Client: What surface does this nanobody cover on its target, the head decoration protein from Caulobacteraceae?

The target sequence is: MDVVKFTKPRTEGDLIAMELEPNYCRDEVTYLAGSGSIRAIAQFAVLGAILTGTPTVSAAAAVSPNGGTPGNGAVGSLTADAGAMEGVYQVLIIEPAANGGTFEVQRPDGTVDGAGVIGTAYNGMINFTLADGANDFVSGDRIAITVDYPLTGARKFAAIDFSAANGLQNAAGIAPKAYSVPDGSDLTGVALRRGPMLVRAEELAWPAGATADQKAGATAQLASLGIVVRTSG

The starting nanobody is: QVQLQESGGGLVQPGGSLRLSCIASGRTSNINVMGWFRQVPGKERTFVSGIWWNSRRTYYVNSVKGRFTISRDRAKNTVYLQMNSLKPEDTAVYYCAAFDFLEEKRYWGQGTQVTVSS

Consultant: It covers a patch of strands and loops with helices at its edges. Target M18, L20, P196 and V228 offer nonpolar surface, while R200 and R230 add positive charge. Numbering is sequential along each chain, with no antibody scheme. All the structures and binding effects here are computed, not measured.

Client: The first step is Y59S in CDR2, where the tyrosine lies against target Y24, G195, P196 and G226. What happens?

Consultant: The modelled interaction gets weaker, so the starting design remains the parent sequence, the best so far. The variant cannot be placed reliably, but serine is probably too small to cover that surface.

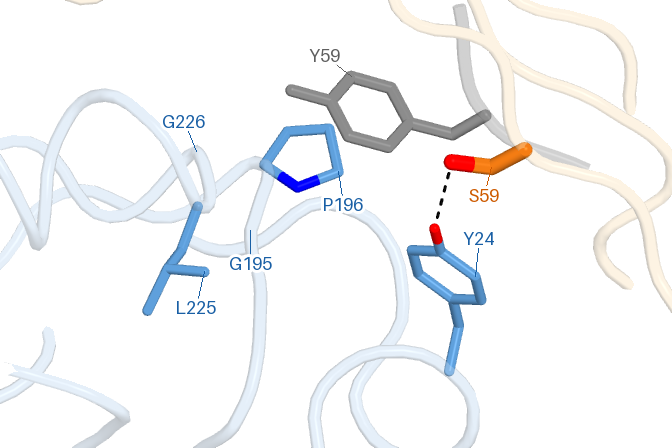
Y59S is shown near target Y24, G195, P196 and G226, with the old side chain gray, the new one orange and target residues blue. Each close-up shows one of several predicted models, with close polar atoms joined by dashes; only those that persist from model to model count as bonds in the text.

Client: In CDR3, R106 touches target M18 and hydrogen-bonds to the backbone of E19. What about R106G?

Consultant: That is a predicted loss. No dependable binding geometry emerges, though glycine has no side chain to make either contact and may loosen the loop.

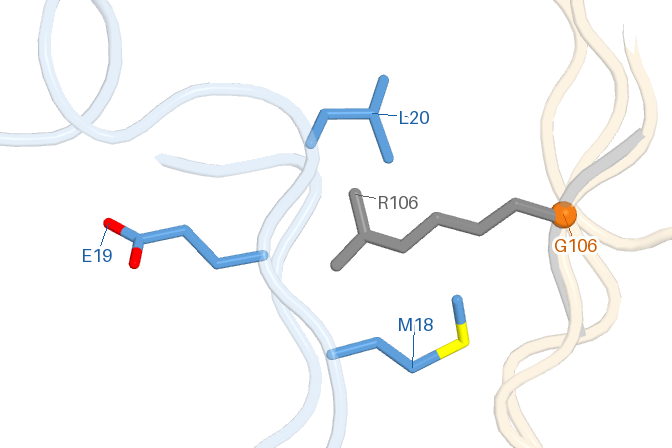
R106G is overlaid on the earlier design's pose, beside target M18, E19 and L20.

Client: E104, also in CDR3, meets target A17 and M18 and forms a salt bridge with R200. How does E104N fare?

Consultant: Predicted binding weakens. The new contacts are uncertain, but asparagine is shorter and neutral, so losing the charge pairing is a plausible cause.

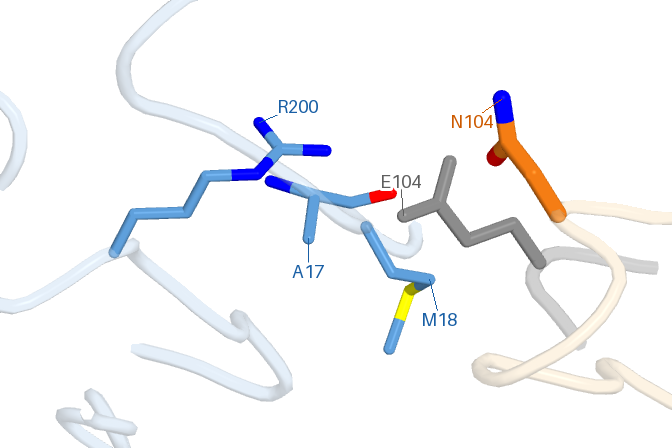
E104N is shown with target A17, M18 and R200.

Client: F99 in CDR3 rests on target M18 and L20. What does F99Y do?

Consultant: The prediction is about the same, and phenylalanine stays. Tyrosine keeps both contacts and hydrogen-bonds to the target's L20 backbone, while binder R57 gains contact with target S224. However, binder V33 loses target L20 and binder R106 loses target M18, so the changes may cancel.

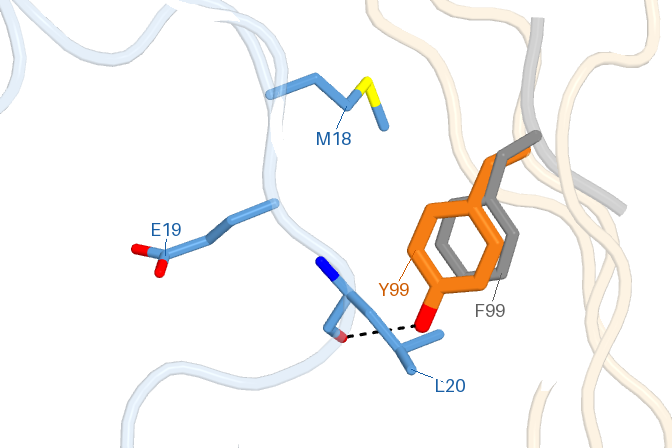
F99Y is shown with target M18, E19 and L20.

Client: And F99W, putting a larger ring against the same two residues?

Consultant: Again there is little predicted change. Tryptophan touches both, and the backbone of binder F101 gains a hydrogen bond to target R230, but the same V33 and R106 contacts disappear. Extra bulk seems only to trade one contact for another.

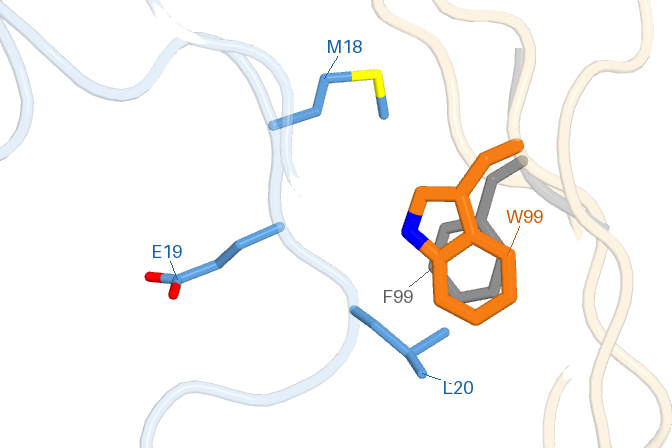
F99W appears beside target M18, E19 and L20.

Client: R57 in CDR2 hydrogen-bonds to the backbone of target A223. Does reversing its charge with R57E matter?

Consultant: The modelled interaction holds roughly level. Glutamate only grazes target S224, which suggests that neither the positive charge nor arginine's bond brings much net benefit.

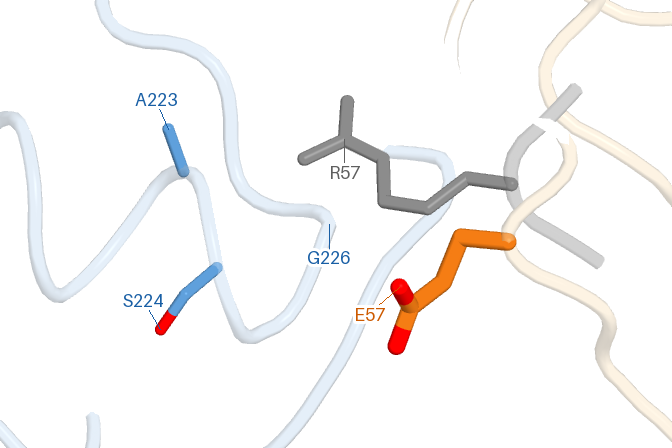
R57E is shown with target A223, S224 and G226.

Client: What if R57V puts a nonpolar side chain in place of that hydrogen-bond donor?

Consultant: There is no clear predicted gain or loss, so the parent sequence stands. Valine makes no lasting contact with the target, and binder V33 and R106 lose their packing on target L20 and M18, respectively. The arginine looks dispensable.

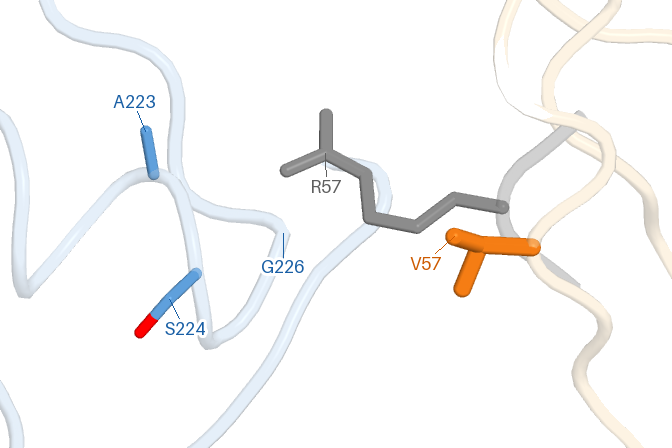
R57V appears beside target A223, S224 and G226.

Client: And R57Q, replacing the same arginine with a neutral amide?

Consultant: This gives a predicted gain, and Q57 enters the parent sequence. Glutamine hydrogen-bonds to the backbone of target S224, although binder V33 loses target L20. Its amide may suit this helix because it can donate to a backbone carbonyl, unlike glutamate or valine, with less flexibility than arginine.

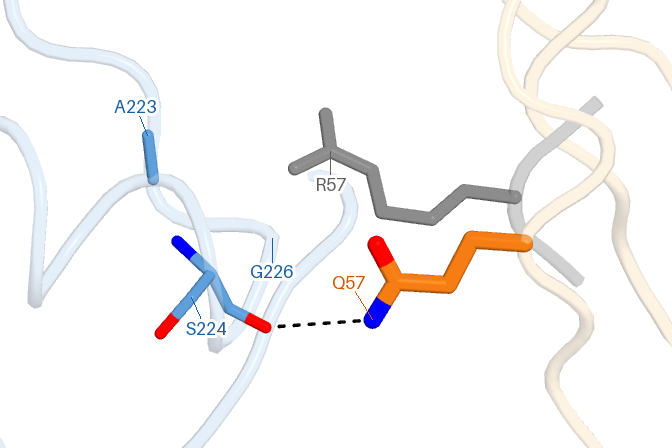
R57Q is drawn with target A223, S224 and G226.

Client: On that background, what does F99R do where the ring meets target M18 and L20?

Consultant: It brings a large predicted loss. The model gives no trustworthy arrangement of the complex, but burying a charge against methionine and leucine would probably be costly.

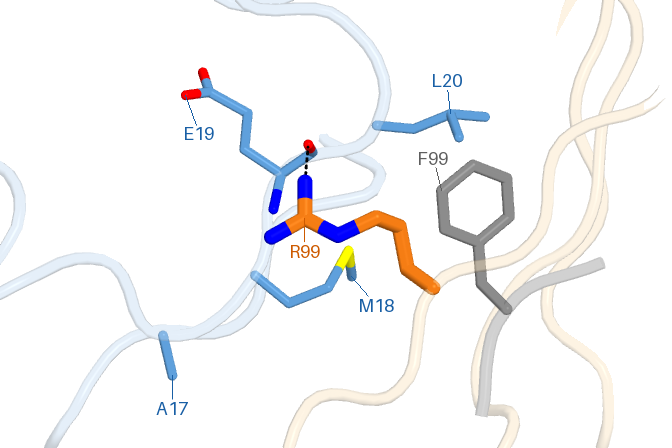
F99R is shown with target A17, M18, E19 and L20.

Client: How about F99L against that same pair?

Consultant: The modelled interaction gets much stronger, and L99 is carried forward with Q57. Leucine keeps both contacts, binder V33 regains target L20, and binder R106 adds a hydrogen bond to the L20 backbone. A smaller nonpolar side chain may let its neighbours settle closer to the target.

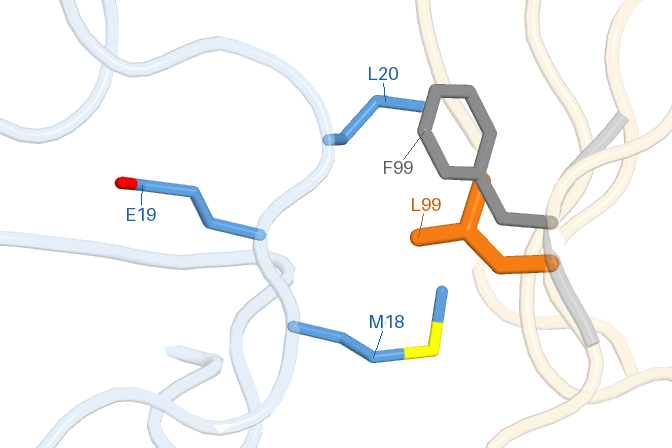
F99L is drawn with target M18, E19 and L20.

Client: Binder E104 now touches target M18 and forms its salt bridge with R230. What comes of E104D?

Consultant: The predicted loss is large. Aspartate still touches M18 but forms no salt bridge, probably because it is one carbon shorter. Together with E104N, this suggests that the position needs reach, and that charge alone is not enough.

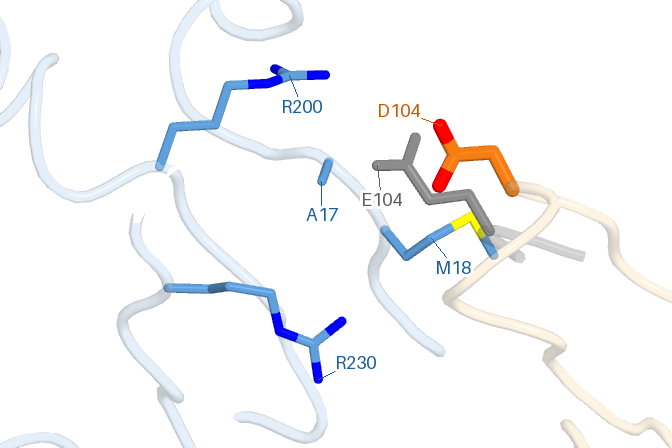
E104D is shown with target A17, M18, R200 and R230.

Client: Binder L99 sits against target M18 and L20. Does its isomer, through L99I, behave differently?

Consultant: Modelled binding becomes far weaker, so leucine stays. Isoleucine touches the same residues, and the contacts do not explain the result. Branching next to the backbone might fit poorly here.

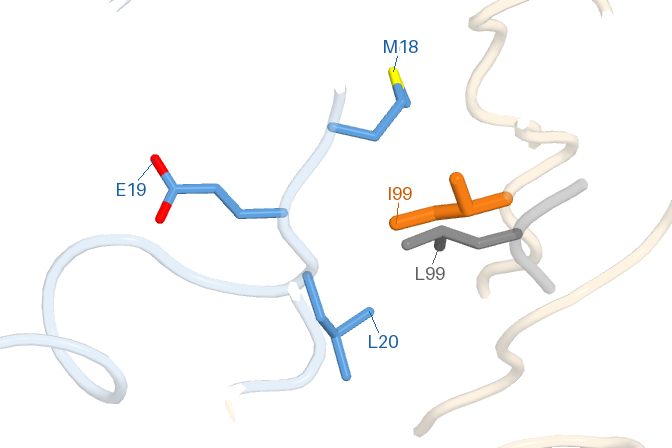
L99I appears beside target M18, E19 and L20.

Client: Binder Y59 currently covers target Y24, G195 and P196. What if Y59F removes its hydroxyl?

Consultant: The prediction hardly moves, and tyrosine is retained. Phenylalanine contacts target L20, Y24 and P196, while binder W52 loses target V228 and binder E104 loses its bridge to target R230. Given the serine result, the ring seems to matter more than the hydroxyl.

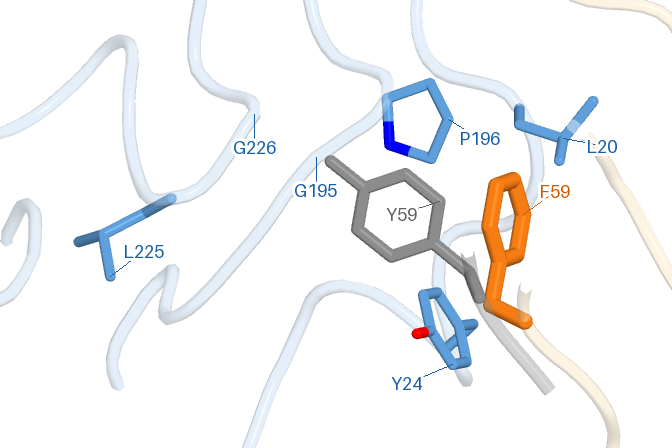
Y59F is shown with target L20, Y24, G195 and P196.

Client: Binder R106 now hydrogen-bonds to the target backbone at E19 and L20. How does the substitution R106F turn out?

Consultant: It makes the modelled interaction weaker. The ring leans on target M18 but cannot form those bonds. Glycine cannot either, so side-chain hydrogen bonding is probably what this position contributes.

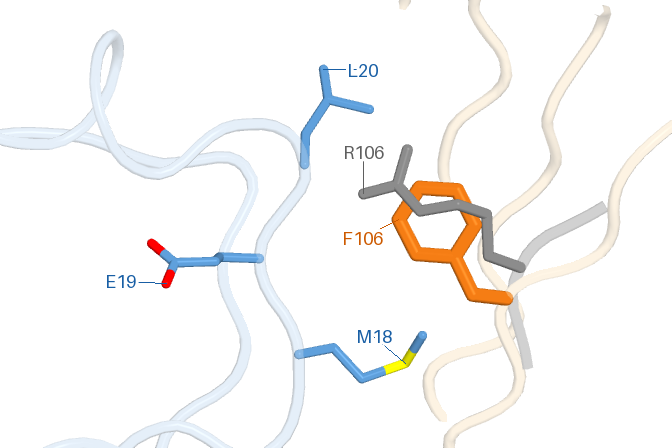
R106F is drawn with target M18, E19 and L20.

Client: W52 in CDR2 lies over target P196, G226 and V228. What does W52Y do?

Consultant: The step yields a predicted gain, and Y52 joins the parent sequence. Tyrosine preserves those contacts and adds hydrogen bonds to the target backbone at M197 and G226. Its ring apparently covers the nonpolar surface while its hydroxyl reaches polar groups nearby.

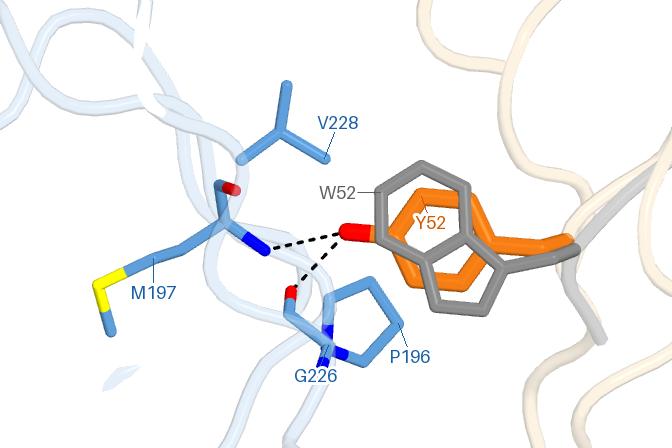
W52Y is shown with target P196, M197, G226 and V228.

Client: E103 in CDR3 has no consistent contact with the target. What about E103Y?

Consultant: Predicted binding is essentially unchanged, and the substitution is not kept. Tyrosine finds no stable partner either, so the position probably lies outside the interface.

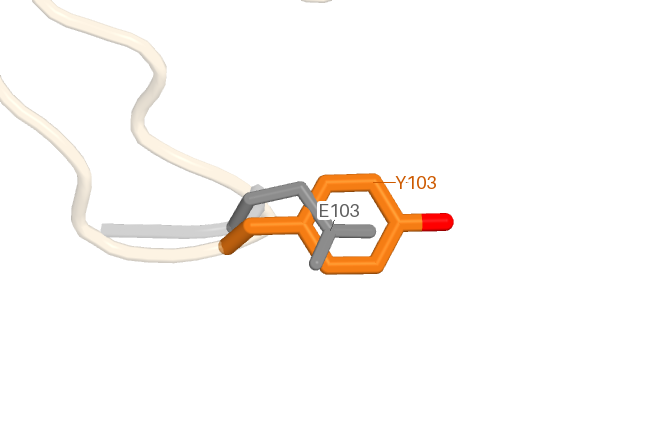
E103Y is shown with no target residue close enough to be drawn.

Client: Which design is best overall?

Consultant: The one combining W52Y, R57Q and F99L. It shows a large predicted gain over the start, with a confidently modelled interface.

Its sequence is: QVQLQESGGGLVQPGGSLRLSCIASGRTSNINVMGWFRQVPGKERTFVSGIYWNSRQTYYVNSVKGRFTISRDRAKNTVYLQMNSLKPEDTAVYYCAALDFLEEKRYWGQGTQVTVSS

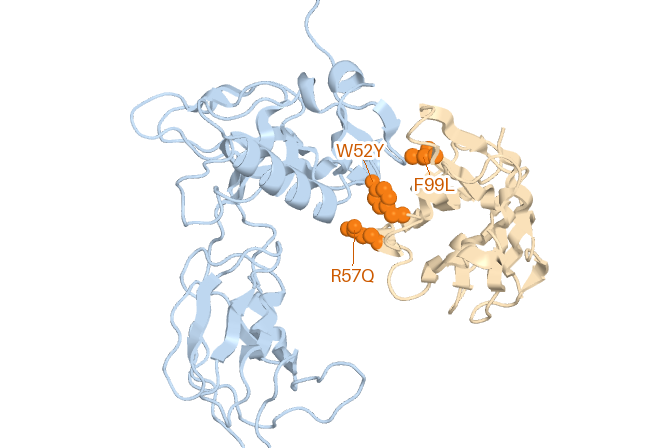
The whole final complex is shown with the target pale blue, the binder pale orange and the side chains changed by W52Y, R57Q and F99L as orange spheres.

Client: So what does this target want from a binder?

Consultant: The predictions favor closely fitted nonpolar contacts supported by hydrogen bonds to the target backbone. In CDR3, that means leucine at 99 against target M18 and L20, glutamate at 104 reaching target R200 or R230, and arginine at 106 bonding to target E19 and L20. In CDR2, they favor tyrosine at 52 for both packing and hydrogen bonds, glutamine at 57 beside target S224, and an aromatic ring at 59 over target Y24 and P196. Binder V33, F37, F47 and F101 also pack against the target, though no substitution tests them.

The predictions argue against arginine or isoleucine at binder position 99, where larger rings also bring no benefit. They likewise disfavor shortening 104, removing the ring at 59 and giving up the hydrogen-bonding side chain at 106.